# A helical minibinder against RNA polymerase subunit sigma-24

A phenylalanine on a target helix, surrounded by four nonpolar binder side chains, was the landmark of this site. The target was RNA polymerase subunit sigma-24 from Chloroflexota, and its partner was a minibinder of 94 residues. All structures and binding outcomes described here were computed, and none was measured in the laboratory.

Target sequence: MSDDPVQRRDLILLDQARAGDLNAFNDLVLCYQDLLYALVVRMVPDRDQASDAVQEAFFSAYRNMGSFRGGSVRSWLSRIAINAAMDAQRLRKRRPADPYPELEDDSWQPPATDADDPVTTSLRSERHRALNDALARITDDQRAAIVLFDVEGYDYAEIAQLTGVSLGTVKSRIHRGRLALRDRLADRMDLFRE

Starting binder sequence: SENEEFEKKFSELKKALKEFLKRYIEAIKGEVSKEELEEFLEILEKLKKGLKELKNKVFNSPQPFPPEGIKKFDRVKKLLRLVYILKNDVENRL

This is the structural model for those sequences.
């Protein structure tokens, strides 16, 4: 166990929550909701969707706290929030499925996001694609890596653990993300300082 | 009771969303005017606000994470995700 009192507090609260103490989990929410919102709102500029993503992150953490394997509770919560933020961004690209069984039955489960990849078949969407091609070099994964590294101050190894990818992938995402943002660096030189 | 109030409001919002979806799917099979799309956005914004209010009441309740609170949250989340998808589709058509 670390000598860090915050890490010790978080592990105690999470262990209590896993044993059924819901007040302990609510205390983790109070400790982290502002931090997770600050992280998410940088990735998801719509405040309604950012707030929704933070709420979703805490419900997901509650459902999955049995799978926590140790380490930093802050890092674990941040990973869940990053994933919720990326899911919120993917909703902007989805089209309505037809039919919608969730309206007829409360037992409906949402499909996995991979099966509902963004569709670019709309002629209107295709016309806007040319305007955004200069910006398409920055993916949601690259943006998350840049925010974590340049804004939040995490190191490469921490980001690799948070995002579940190799160290090399993290370095590549930051490098490619910075290149894709190069034309806009005049206003944001602080994002690339080390 | 709070549970009865939740179920009444959820049912009203679900019914309104179902009626909207039926109207919307039929409308987009043909030509949809800019004025109709703007009206659709207004309806979807009201549905979003109602669903978010309901979800926030669950999240801010004294016991938001017992099995009942999780179930209520998930039910509202499913409808709210559909509203966001529909809003994006309408916006892309404008």
């Amino acid at each position: 166990m670390s000598d860090d009192p915050v890490q010790r507090r978080d592990l105690i609260l999470l262990d209590q929550a896993r044993a059924g103490d819901l007040n302990a989990f609510n205390d983790l929410v109070l400790c982290y909701q502002d931090l997770l919102y600050a992280l998410v709102v940088r990735m998801v500029p719509d405040r309604d969707q950012a707030s929704d993503a933070v709420q979703e992150a805490f419900f997901s953490a509650y459902r999955n706290m049995g799978s926590f394997r140790g380490g930093s509770v802050r890092s674990w919560l941040s990973r869940i929030a990053i994933n919720a933020a990326m899911d919120a961004q993917r909703l902007r690209k989805r089209r309505p499925a037809d039919p919608y069984p969730e309206l007829e039955d409360d037992s409906w489960q949402p499909p996995a996001t991979d099966a509902d990849d963004p569709v670019t078949t709309s002629l209107r969407s295709e016309r806007h694609r040319a305007l955004n091609d200069a910006l398409a070099r920055i993916t949601d994964d690259q943006r998350a890596a840049i925010v974590l590294f340049d804004v939040e101050g995490y190191d490469y190894a921490e980001i690799a653990q948070l995002t579940g990818v190799s160290l090399g992938t993290v370095k590549s995402r930051i490098h490619r993300g910075r290149l894709a943002l190069r034309d806009r660096l005049a206003d944001r030189m602080d994002l690339f300082r080390e | 009771s709070e549970n009865e109030e939740f179920e009444k409001k959820f049912s009203e919002l679900k019914k309104a969303l179902k009626e909207f979806l039926k109207r919307y799917i039929e409308a987009i099979k043909g030509e949809v005017s800019k004025e109709e799309l703007e009206e659709f956005l207004e309806i979807l914004e009201k549905l979003k606000k109602g669903l978010k209010e309901l979800k926030n009441k669950v999240f801010n309740s004294p016991q938001p994470f017992p099995p009942e609170g999780i179930k209520k949250f998930d039910r509202v989340k499913k409808l709210l995700r559909l509203v966001y998808i529909l809003k994006n589709d309408v916006e892309n058509r404008l």

That phenylalanine, target F59, met binder F59, F65, I70 and F73. Nearby, target D48, D52 and E56 formed an acidic strip facing lysines on binder helices 2 and 3. Helix 3 also ran along target L91, P96 and Y100, while helix 1 rested against target L103. Each variant was made from the best design at that point, called the parent.

## The face formed by helices 2 and 3

In the variant carrying L21M, F59W, Y84H and R93Y, predicted recognition of the target was poorer. In the parent, binder L21 touched target L103, and binder F59 sat among target V29, Q55, F58 and F59. Binder Y84 lay against target Q49 and hydrogen-bonded to D52, whereas binder R93 had no lasting partner. Tryptophan may have crowded the aromatic patch, or histidine may have fallen short of D52, but the variant could not be placed reliably and the cause remained open.

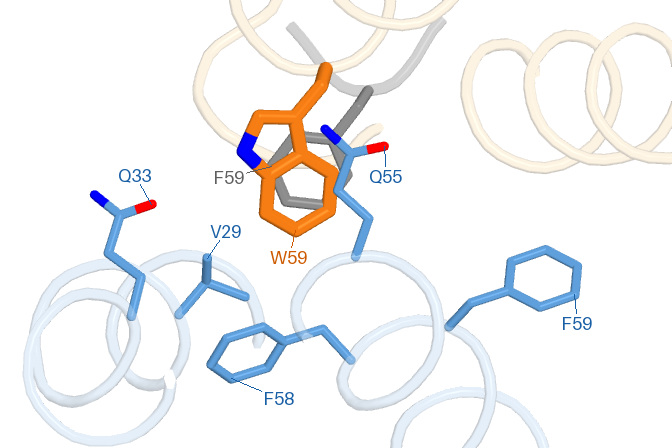
Binder F59W beside target V29, Q55, F58 and F59, with the old side chain in gray, the new one in orange and target residues in blue. Dashes in these pictures mark polar contacts in a single prediction; the description keeps to bonds found in a majority of the models.

The modelled grip of the N88A variant neither tightened nor loosened appreciably. Binder N88, late in helix 3, had leaned on target R92, and the shorter alanine gave up that contact. The contact therefore seemed to contribute little, and the parent was retained.

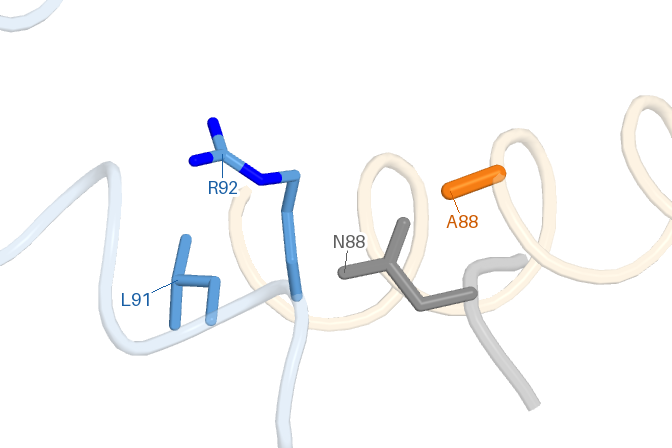
Binder N88A near target L91 and R92.

Once K48N and I70R were introduced, the design was predicted to bind far more weakly. Binder K48 on helix 2 had formed a salt bridge with target D48, and binder I70 on helix 3 had covered target F59 and Y62. Asparagine cannot supply the lost charge, and arginine is costly to bury in place of a nonpolar group. With no dependable model of the complex, either mutation could have been responsible.

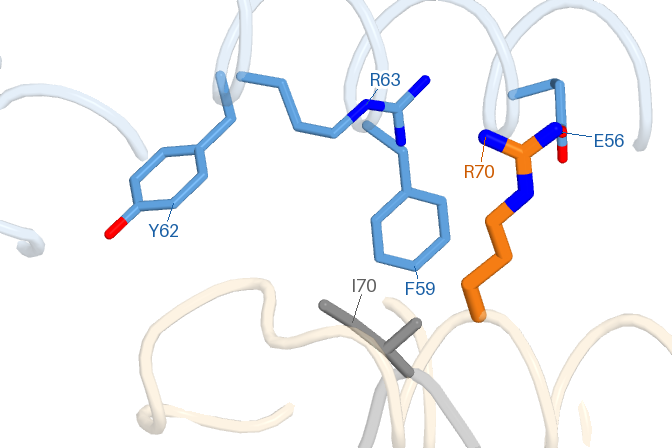
Binder I70R among target E56, F59, Y62 and R63.

With Y84W and N92D, both on helix 3, computed binding deteriorated. Tryptophan lacks the hydroxyl with which binder Y84 could bond to target D52, and it needs more room beside Q49. Binder N92 had made no regular contact, so position 84 was the likelier cause, although the variant's binding geometry was uncertain.

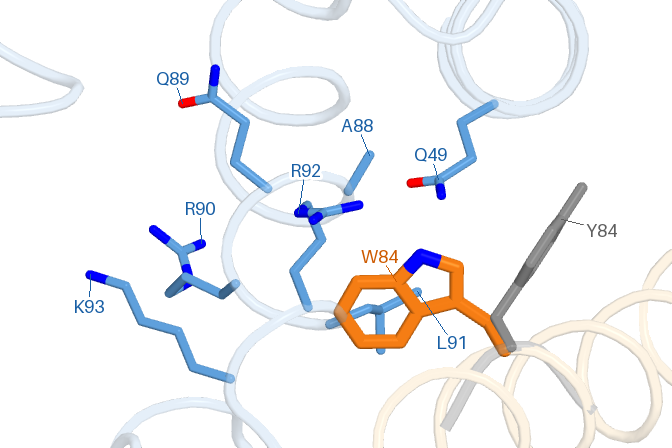
Binder Y84W, superimposed on the parent's pose, near target Q49, L91 and R92.

Relative to the parent, F10Y, K55E, L82D and Y84I together greatly weakened the predicted association. Binder K55 had paired with target D52 and hydrogen-bonded to Q55, while binder L82 had nestled against target Y100 and L103. Binder F10 had no steady partner. No trustworthy complex emerged, but chemistry suggested several liabilities: an acid facing another acid, a charge in a nonpolar contact, and the loss of the Y84 hydroxyl. The starting design remained the parent.

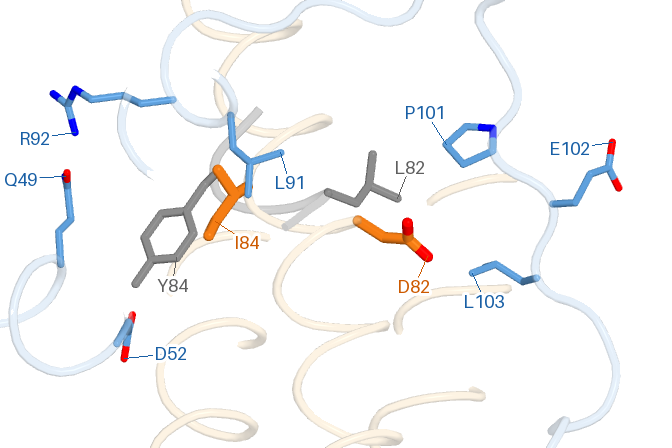
Binder Y84I and L82D with target Q49, D52, L91 and L103.

## The acidic strip

For K52R, the predicted outcome was a large gain of affinity. The binder lysine on helix 2 had formed a salt bridge with target D52, while touching D48 and bonding to its backbone. Arginine lay against both aspartates and formed salt bridges with both. Its broad guanidinium group can donate hydrogen bonds in several directions, which probably suited two carboxylates one helical turn apart. Elsewhere, binder K14 gained a hydrogen bond to the backbone of target L103, and binder F65 lost contact with target F58. This variant became the parent.

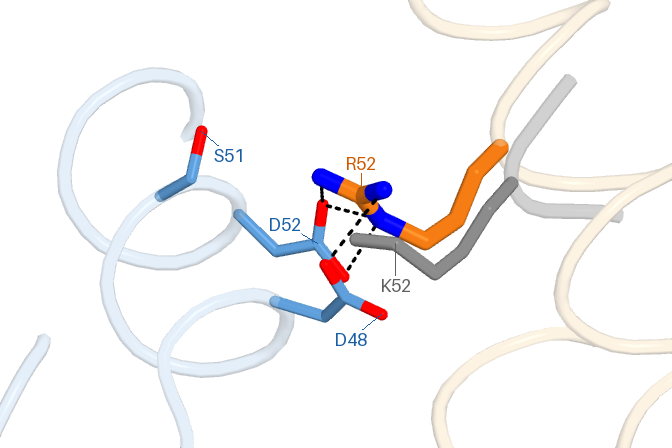
Binder K52R facing target D48, S51 and D52.

In the R52N variant, computed recognition of the target was much poorer. Short, neutral asparagine kept neither salt bridge and found no other stable contact. Binder D74 also came near the like charge of target E56, and binder L17 parted from target L103. Taken with K52R, the result suggested that position 52 benefited from both reach and positive charge, best supplied by arginine. R52 was kept.

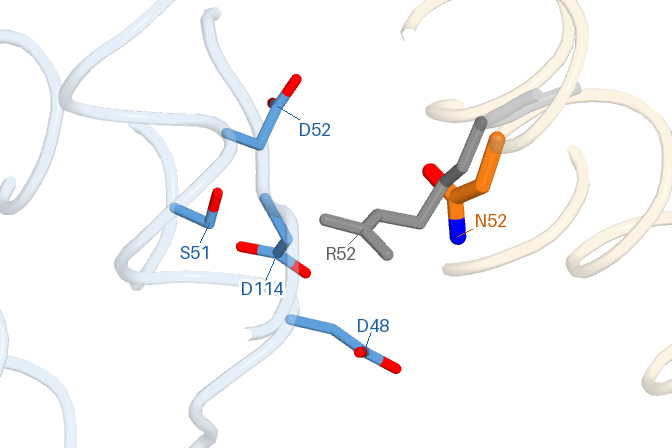
Binder R52N facing target D48, S51 and D52.

## The target segment from P96 to L103

The predicted grip of the K14V variant was about as firm as the parent's. Binder K14 on helix 1 had touched target L103 and bonded to its backbone, and valine did neither. A flexible lysine's hydrogen bond competes with water, which may explain why losing it cost so little. The mutation was not carried forward.

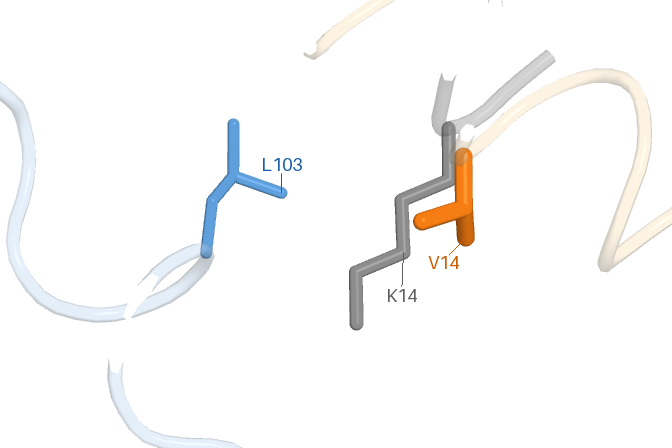
Binder K14V next to target L103.

Once N56A and L86Q were introduced, the design became a weaker binder in the prediction. Alanine removed the hydrogen bond from binder N56 on helix 2 to target Q55, and binder K55 lost its bond to Q55 as well. On helix 3, the new glutamine preserved leucine's contact with target P96 and added a hydrogen bond to Y100. The losses at Q55 offered the simpler explanation, though the mutations were not separated, and the pair was discarded.

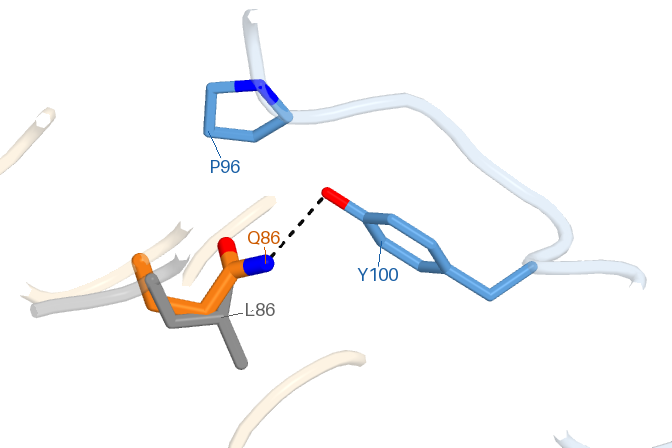
Binder L86Q, made alongside N56A, near target P96 and Y100.

With I28K and L86Q, modelled binding improved. Binder Q86 again bonded to target Y100, while K28 on helix 1 only grazed target P96, where isoleucine had made no steady contact. Other contacts appeared too: the backbone of binder P62 bonded to target N26, and binder Y84 and I85 settled against target L91 and P96, respectively. The contrast with the preceding variant cast further suspicion on N56A, but did not show which mutation produced this gain. Both entered the parent.

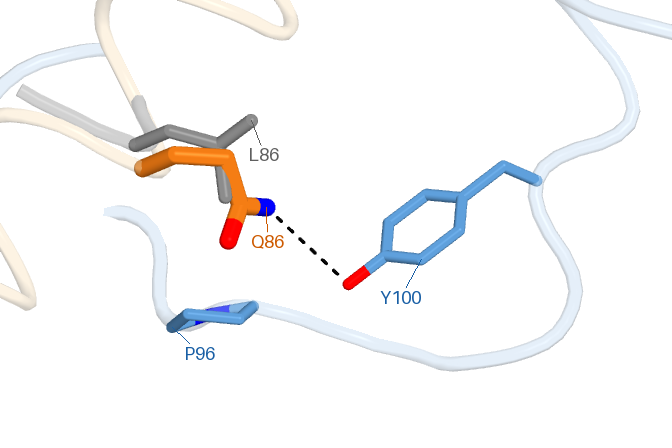
Binder L86Q, made alongside I28K, near target P96 and Y100.

## The aromatic patch and its charged neighbours

Relative to that parent, K55S, P66S, K77R and Q86L strengthened the predicted association. Binder K77 on helix 3 had touched target E56 while lying near the positive charge of R63. Arginine kept the contact and formed a salt bridge with E56, a plausible source of the gain, although it was not tested alone.

The other mutations showed what could be spared in this combination. Binder S55 gave up lysine's salt bridge to target D52 and only brushed Q55, and S66 in the binder loop barely reached target L22, against which proline had rested. The restored L86 exchanged the hydrogen bond to target Y100 for contact with P96, so glutamine was evidently dispensable there. All four mutations were carried forward.

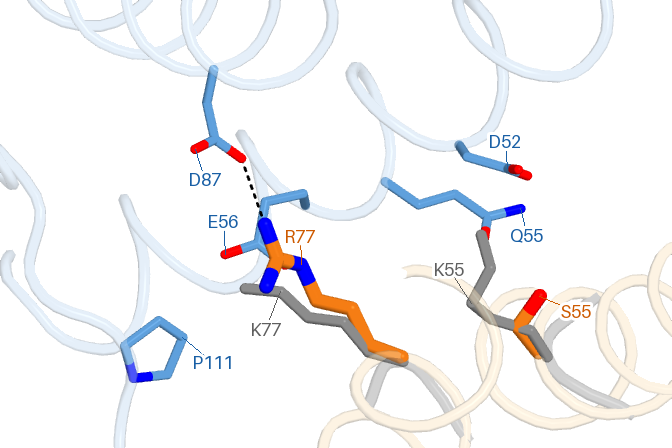
Binder K77R and K55S with target D52, Q55 and E56.

For R52I, F59G, F65L and R77H, the predicted outcome was a large loss of affinity. The two binder arginines had engaged target D48, D52 and E56, and the two phenylalanines had together covered target F25, V29, F58, F59 and Y62. Glycine offers no side chain to fill that space, leucine presents less surface than a ring, and neither isoleucine nor a mostly neutral histidine replaces arginine's charge. Both regions probably suffered, but no convincing bound arrangement was found and the blame could not be divided.

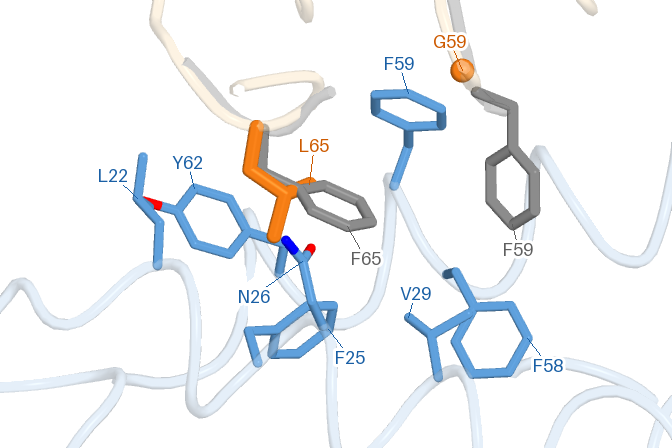
Binder F65L and F59G, superimposed on the parent's pose, with target F25, V29, F58, F59 and Y62.

## Along helices 3 and 1

In the variant combining D74G, R77N, R81F and L82I, predicted recognition was far poorer. Binder D74, R77 and R81 lost their salt bridges to target R63, E56 and D87, respectively. Much else survived: N77 hydrogen-bonded to target E56, F81 still touched target L91, and I82 kept leucine's contacts with target Y100, E102 and L103. The combined loss of charge pairing was a likely cause, and glycine may also have destabilized helix 3. The parent stayed unchanged.

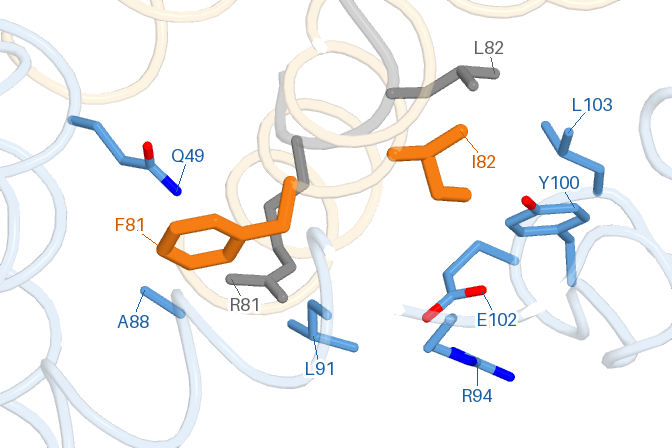
Binder L82I and R81F with target L91, R94, Y100, E102 and L103.

The computed grip of the variant with F10I and R81E was essentially unchanged. Binder position 10 had no persistent contact before or after. Glutamate at 81 still touched target L91 and lost the salt bridge to D87, but it also removed a positive charge from beside target R94. These effects may have cancelled, and they suggested that losing the D87 bridge did not alone explain the preceding result. Neither mutation was adopted.

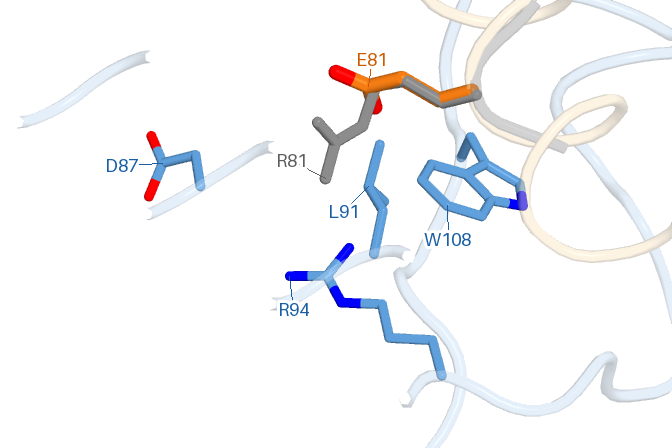
Binder R81E among target D87, L91, R94 and W108.

Once I25E was introduced, the design was expected to bind about as tightly as before. Binder I25 on helix 1 had rested against target Y100, and glutamate hydrogen-bonded to it instead. Binder K14 also gained a salt bridge to target D106, and binder I85 a contact with target R95. Tyrosine offers both a ring and a hydroxyl, so one kind of contact may simply have replaced another. The parent kept I25.

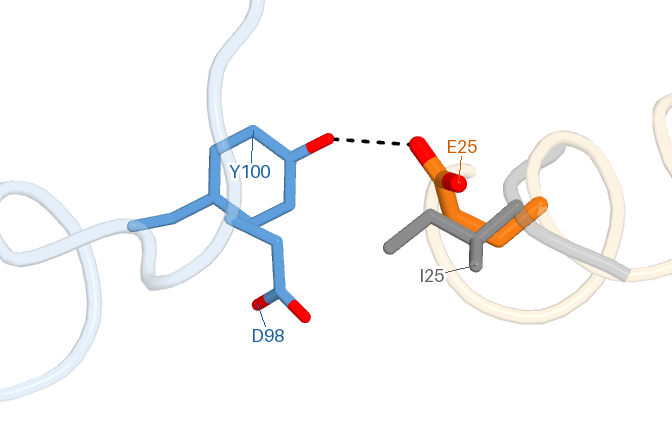
Binder I25E near target D98 and Y100.

With F10I alone, predicted binding held steady. Neither side chain at this helix 1 position engaged the target consistently, and F10 was retained. The result implied that R81E had also been roughly neutral, since F10I showed no effect that could have masked it.

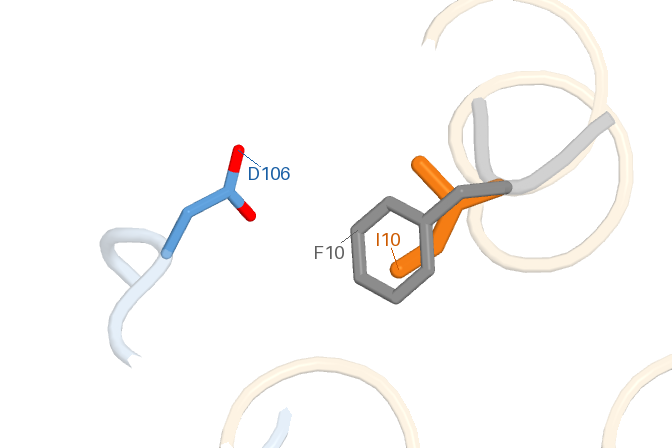
Binder F10I with target D106.

## The interface as a whole

The best design carried I28K, K52R, K55S, P66S and K77R. It was predicted to bind far better than the starting design, and its interface was modelled with confidence.

Final binder sequence: SENEEFEKKFSELKKALKEFLKRYIEAKKGEVSKEELEEFLEILEKLKKGLRELSNKVFNSPQPFSPEGIKKFDRVRKLLRLVYILKNDVENRL

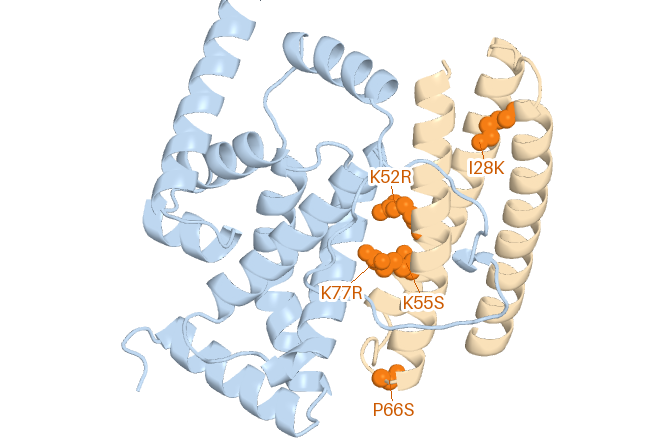
The final complex, with the target in pale blue, the binder in pale orange and side chains that differ from the start as orange spheres.

The predictions favored positive side chains along the target's acidic strip. The clearest case was arginine at binder position 52, spanning target D48 and D52, supported by K48 against D48 and R77 against E56. On evidence from combined mutations, they also favored nonpolar binder F59, F65 and I70 around target F59, where the unvaried F73 also sat, and a nonpolar residue at 82 against target Y100 and L103. Binder N56, D74 and Y84 appeared worth keeping as partners for target Q55, R63 and D52, respectively.

Binder positions 10, 14, 25, 81 and 88 each tolerated a substitution with little predicted effect. The changes to avoid were a short or uncharged residue at 52 and, less certainly, charges within the nonpolar contacts, resizing of the phenylalanines, replacement of Y84, and removal of several helix 3 salt bridges at once.